A nanobody against a Methylobacillus PEP-CTERM protein

The surface this nanobody covers on the Methylobacillus PEP-CTERM protein-sorting domain-containing protein is mostly β-strand, with hydrophobic side chains lying beside a lysine and bordered by short loops. All structures and binding effects described here are computed, and none is measured.

Target: MKKLLNAVKYLLVALTFSGTMAAQAAPVFEVDAATTIPGIYKYNVALLAGDYTLTLEDVDSSFSWLGVTIGQGAAQFGSLNLLGDVDEGILSFSIADTGIYTALLFAQGGVGPVNLVIAAIPEPEMAAMLLAGLGLVTFVARRRRKVS

Starting nanobody: QVQLQESGGGLVQAGGSLRLSCTTSGFTLSINIISWFRQAPGEEREFVGAITLIAGGTDYADSVKGRFTISRDNAKNTFYLQMNSLKTEDTAVYYCAADLPGGFYVRNLEDYDYWGQGTQVTVSS

Predicted starting complex, target first:
Amino acid sequence: MKKLLNAVKYLLVALTFSGTMAAQAAPVFEVDAATTIPGIYKYNVALLAGDYTLTLEDVDSSFSWLGVTIGQGAAQFGSLNLLGDVDEGILSFSIADTGIYTALLFAQGGVGPVNLVIAAIPEPEMAAMLLAGLGLVTFVARRRRKVS
Amino acid sequence: QVQLQESGGGLVQAGGSLRLSCTTSGFTLSINIISWFRQAPGEEREFVGAITLIAGGTDYADSVKGRFTISRDNAKNTFYLQMNSLKTEDTAVYYCAADLPGGFYVRNLEDYDYWGQGTQVTVSS
Repeated sequence: MKKLLNAVKYLLVALTFSGTMAAQAAPVFEVDAATTIPGIYKYNVALLAGDYTLTLEDVDSSFSWLGVTIGQGAAQFGSLNLLGDVDEGILSFSIADTGIYTALLFAQGGVGPVNLVIAAIPEPEMAAMLLAGLGLVTFVARRRRKVS
Repeated sequence: QVQLQESGGGLVQAGGSLRLSCTTSGFTLSINIISWFRQAPGEEREFVGAITLIAGGTDYADSVKGRFTISRDNAKNTFYLQMNSLKTEDTAVYYCAADLPGGFYVRNLEDYDYWGQGTQVTVSS
């Protein structure tokens, strides 16, 4: 039990690392180095039910405050605030119902490029299937090695 | 059907105060931002301030910072513009507006889909 749990932990870490490096799929939503002036910006984001990361970056350290909130109606699912010398942040949030959600971006005290990225987090079932597939491949590879 | 209705305008002396109301109805809604704009005769409509519903964030034009405050009724259907230290240059028709579906910038009047009919504010010296 403990050996399998530890192996799953290391494989999940390796798969997430390899997955992010190998599967550079387009984010679910992206603002890519957009020149941003002070104010409030609204983005509507279509999200399937699932787990997500939201990453916010003050690319050139241009703002005294750069913030983002993700929500729907009155509900709030997460927020980031980059104050002073803090130039990037990440949060995780979960969506229960597939639908349209709102990201509100707050920019004050500067003008500069902003990165805002929302990306899906692979479900544990997918990670389990990847672990099972890797085990199957190693099992099949060991049998083929004995063919002669 | 979405409707916005302003009220509370009138005549006030310079240095005085006035509170405008914006009542919203027909919302089933993904409205996230309520904004105030104003238009003096012969001028273009200009941004005054905005409030977000999700986080309560605000943004104000430089000309009104520190004098005007936007707030929301806890019942959620009424928004206020509290105007203090009024100046004659604040004389205008004041409009409330609600956001468009889609991405936008809060100070850009072209990005708002729903508008009230306006309420006149006159500041006498």

Numbering runs sequentially along each chain, not by an antibody scheme. In the starting model, the binder's CDR3 pairs backbone to backbone with target Ile40 and Lys42, and its Asp99 forms a salt bridge with that lysine. CDR1 and CDR2 cover the neighbouring patch around target Thr102, Leu104 and Phe106.

1. The Gly102→Ala mutant looks like a worse binder than the starting design in the prediction. This CDR3 glycine only grazes target Lys42 and Asn44. The mutant cannot be placed reliably, so crowding by the added methyl group is only a possible explanation.

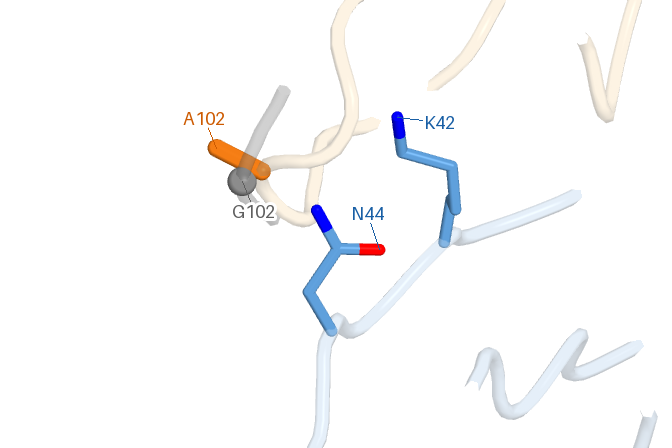
Gly102→Ala laid onto the earlier pose, with the old residue in gray, the new side chain in orange and target Lys42 and Asn44 in blue. Dashes in these pictures mark polar contacts in a single prediction; a bond that most other predictions lack is treated as absent in the text.

2. Tyr105→Ser is expected to weaken the complex greatly. The CDR3 tyrosine rests against target Ile37, Gly39 and Tyr41 and hydrogen-bonds to the backbone of Pro38. Serine is probably too short to do both jobs, although the mutant's position is uncertain.

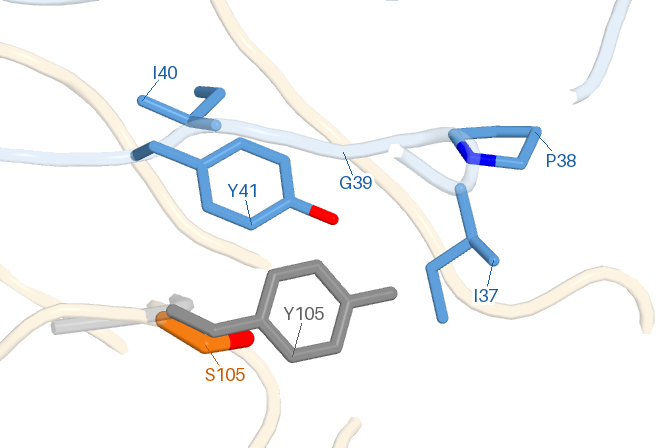
Tyr105→Ser laid onto the earlier pose, beside target Ile37 through Tyr41.

3. Tyr105→Asn on the binder: predicted binding is far down against the starting design. No dependable arrangement emerges. Asparagine can donate a hydrogen bond, but it presumably lacks the reach and broad face that let the ring cover target Ile37 and Tyr41.

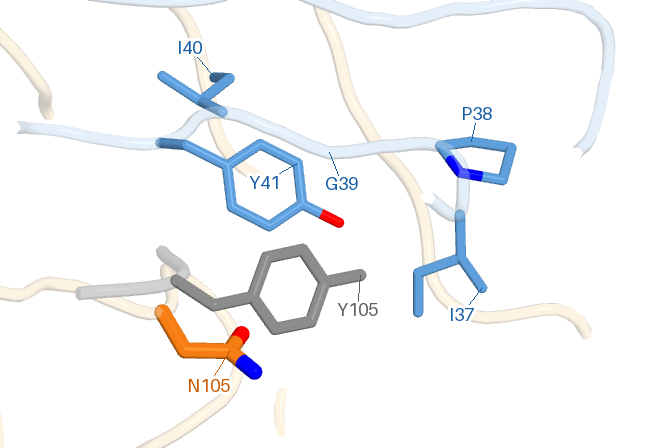
Tyr105→Asn beside target Ile37 through Tyr41.

4. The Asp59→Pro mutant is modelled as a far worse binder than the starting design. The CDR2 aspartate lies against target Ile40, while the proline's contacts are unresolved. Proline restricts the backbone and removes an amide hydrogen, so it may distort this part of the binder.

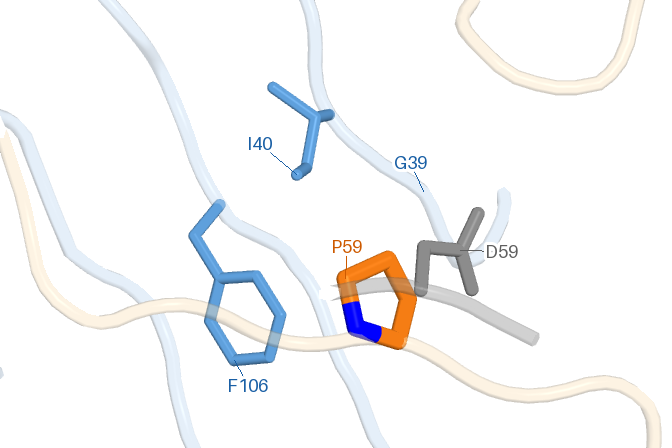
Asp59→Pro with target Gly39, Ile40 and Phe106.

5. Arg107→Gly is expected to weaken the complex severely. This CDR3 arginine merely brushes target Pro38, and the mutant has no trustworthy placement. So slight a contact does not explain the loss, though glycine might loosen the loop.

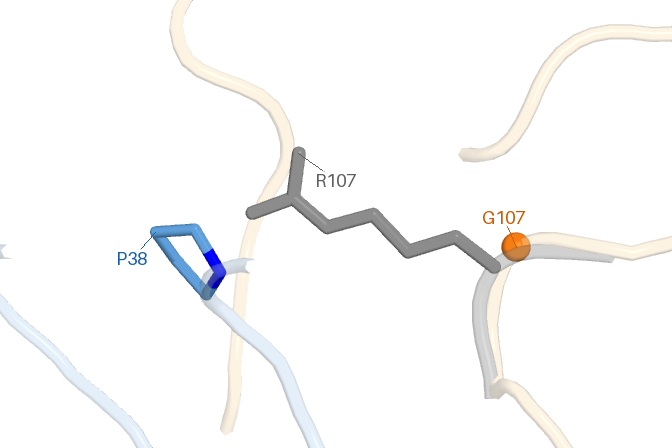
Arg107→Gly laid onto the earlier pose, near target Pro38.

6. Tyr105→Asp on the binder: computed binding falls far below that of the starting design. The model leaves the new contacts undefined. Losing the ring is the likeliest cause, as with serine and asparagine, and a carboxylate cannot donate a hydrogen bond to the backbone of target Pro38.

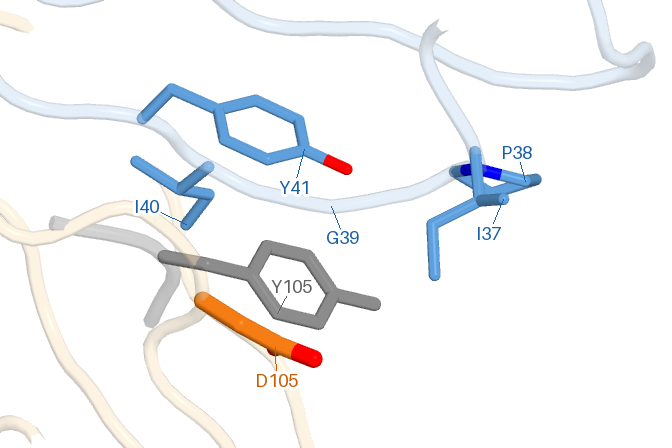
Tyr105→Asp beside target Ile37 through Tyr41.

7. The Gly102→Asp mutant is predicted to bind less well than the starting design. It puts a charged side chain where glycine skims target Lys42 and Asn44. A nearby lysine might seem to invite an acid, but the geometry is too uncertain to show any pairing.

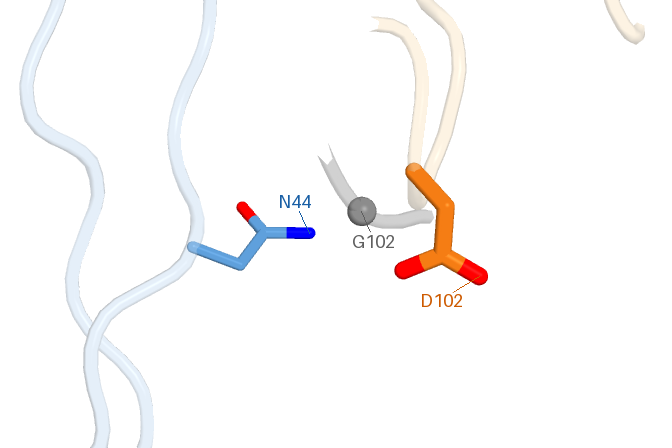
Gly102→Asp near target Asn44.

8. Gly102→Thr is expected to weaken the complex. Again the mutant cannot be positioned with confidence. Small, acidic and branched replacements all lose ground, suggesting that CDR3 needs glycine's flexibility or small size as it passes target Asn44.

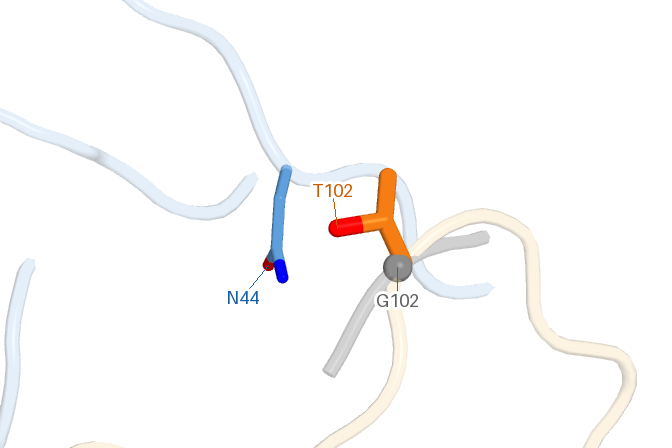
Gly102→Thr laid onto the earlier pose, near target Asn44.

9. Gly57→Trp on the binder: predicted binding is far up, and this mutant becomes the best design so far. The CDR2 glycine hardly reaches target Ile40 and Phe106, whereas tryptophan spreads across Gly67, Val68, Thr69, Leu104 and Phe106. Its large ring plausibly fills the space over target Gly67 and buries hydrophobic surface. Elsewhere, binder Leu29 gains a backbone hydrogen bond with target Gly73, and binder Ser30 and Asn32 gain hydrogen bonds to target Lys42. Binder Ile54 loses contact with target Leu104.

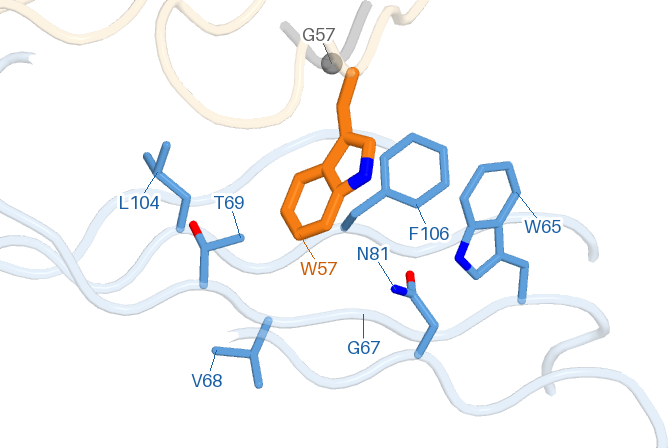
Gly57→Trp with target Gly67, Val68, Thr69, Leu104 and Phe106.

10. The Trp57→Phe mutant looks, in the model, like a worse binder than the best design so far. Phenylalanine keeps target Phe106 and picks up Trp65, but leaves Gly67, Val68, Thr69 and Leu104. The smaller ring apparently cannot span the patch, and new packing by binder Asn32 and Phe104 does not seem to compensate. Trp57 stays.

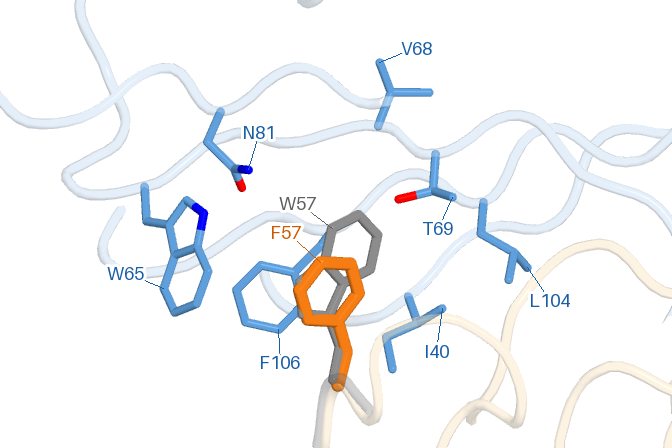
Trp57→Phe with target Trp65, Val68, Thr69, Leu104 and Phe106.

11. Val106→Asp is expected to weaken the complex greatly. The CDR3 valine sits against target Gly39 and Ile40 and pairs with the latter's backbone. The mutant has no reliable fit, but a charge beside that hydrophobic side chain would probably be costly and could disturb the pairing.

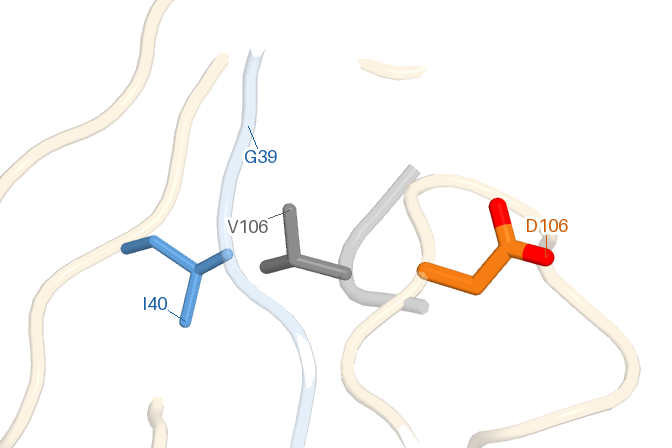
Val106→Asp laid onto the earlier pose, beside target Gly39 and Ile40.

12. Leu29→Tyr on the binder: predicted binding is about flat against the best design so far. The CDR1 leucine touches target Gly73 and shares a backbone hydrogen bond with it. Tyrosine leans on target Gln72 instead, and binder Asn32 loses its hydrogen bond to target Thr102. The changes may roughly cancel, and Leu29 is kept.

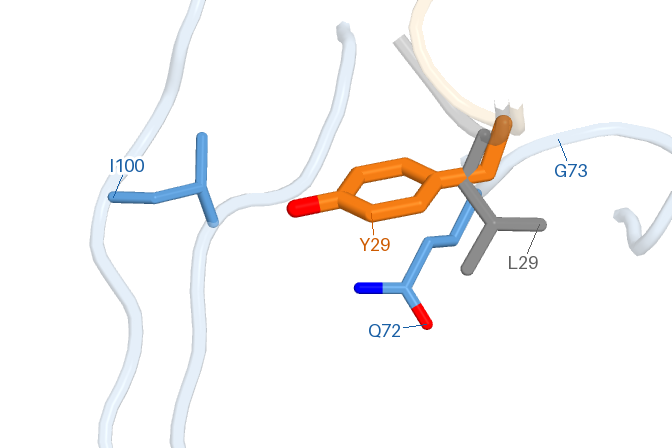
Leu29→Tyr with target Gln72, Gly73 and Ile100.

13. The Arg107→Tyr mutant is computed to be a worse binder than the best design so far. Where arginine scarcely meets target Pro38, tyrosine contacts Gly39 and hydrogen-bonds to the Ile40 backbone. Binder Leu53 also gains target Ala74. However, binder Asp59 loses target Ile40 and binder Tyr105 loses target Gly39, so the new contacts may displace more useful ones.

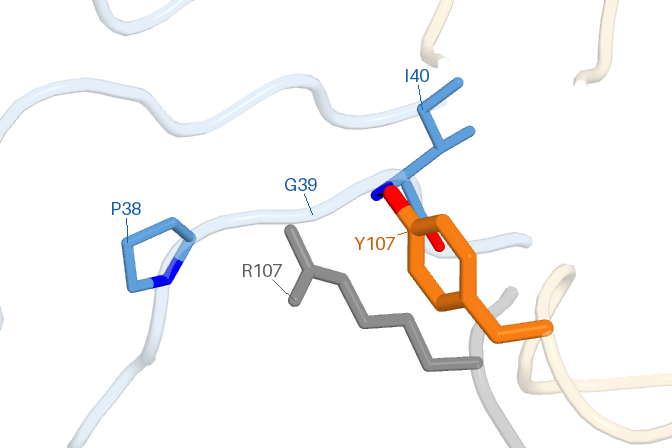
Arg107→Tyr with target Pro38, Gly39 and Ile40.

14. Ile54→Met is expected to strengthen the complex, and it joins Trp57 in the best design so far. The CDR2 isoleucine touches target Gly71, Gly73, Ala74 and Gln76. Methionine gives up Gly73 but adds Thr69, Ala75, Thr102 and Leu104, probably because its longer, unbranched chain can settle along the strands. New hydrogen bonds link binder Asn32 to the target Gly73 backbone and the binder Ala55 backbone to target Gln76, while binder Leu53 meets target Ala74.

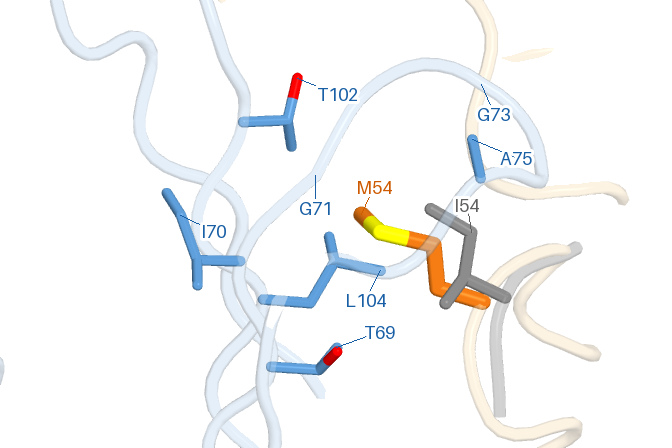
Ile54→Met with target Thr69, Gly71, Gly73, Ala75, Thr102 and Leu104.

15. Leu53→Val on the binder: predicted binding is far down against the best design so far. The CDR2 leucine covers target Gly73 and Ala74, but valine reaches only Ala74. Binder Leu29 loses its hold on target Gln72 and Gly73. Target Lys42 loses its hydrogen bond with binder Ser30, though it gains contacts with binder Asn32 and Gly102. Leucine's extra length may therefore help seat CDR1.

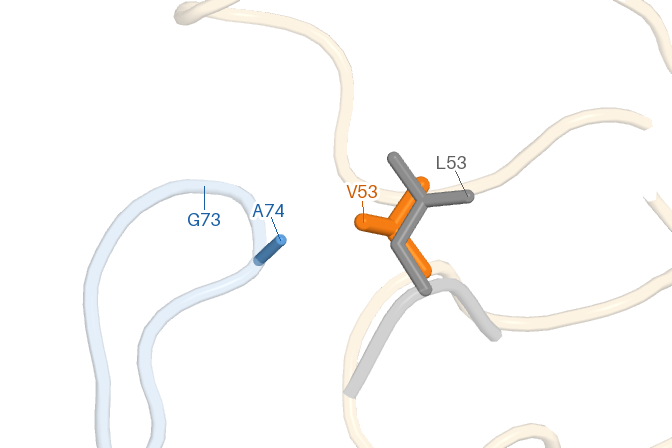
Leu53→Val with target Gly73 and Ala74.

The best design overall is mutant 14, which carries Gly57→Trp and Ile54→Met and is predicted to bind far better than the start, with a confidently modelled interface.

Final nanobody: QVQLQESGGGLVQAGGSLRLSCTTSGFTLSINIISWFRQAPGEEREFVGAITLMAGWTDYADSVKGRFTISRDNAKNTFYLQMNSLKTEDTAVYYCAADLPGGFYVRNLEDYDYWGQGTQVTVSS

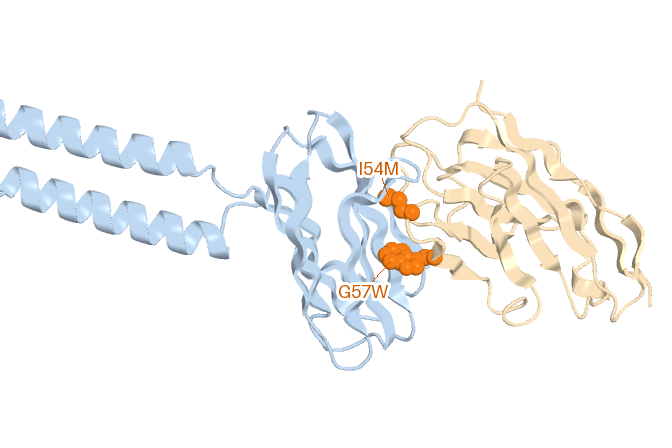
The final complex, with the target in pale blue, the binder in pale orange and the side chains that differ from the start as orange spheres.

The predictions favor a binder that covers the target's strands around Thr69, Leu104 and Phe106 with a large aromatic at position 57 and a long, flexible hydrophobic side chain at 54, while Leu53 rests on the adjacent target loop. In CDR3 they favor Gly102, tyrosine at 105 and a nonpolar residue such as valine at 106, where the backbone pairs with target Ile40. Binder Asn32 and Asp99 supply polar contacts to target Lys42, although no substitution tests them. They argue against shorter side chains at 53 or 57, small polar residues at 105, aspartate at 106, proline at 59, and glycine or tyrosine in place of Arg107. Light contact, as at binder positions 102 and 107, does not mean that a residue is free to change.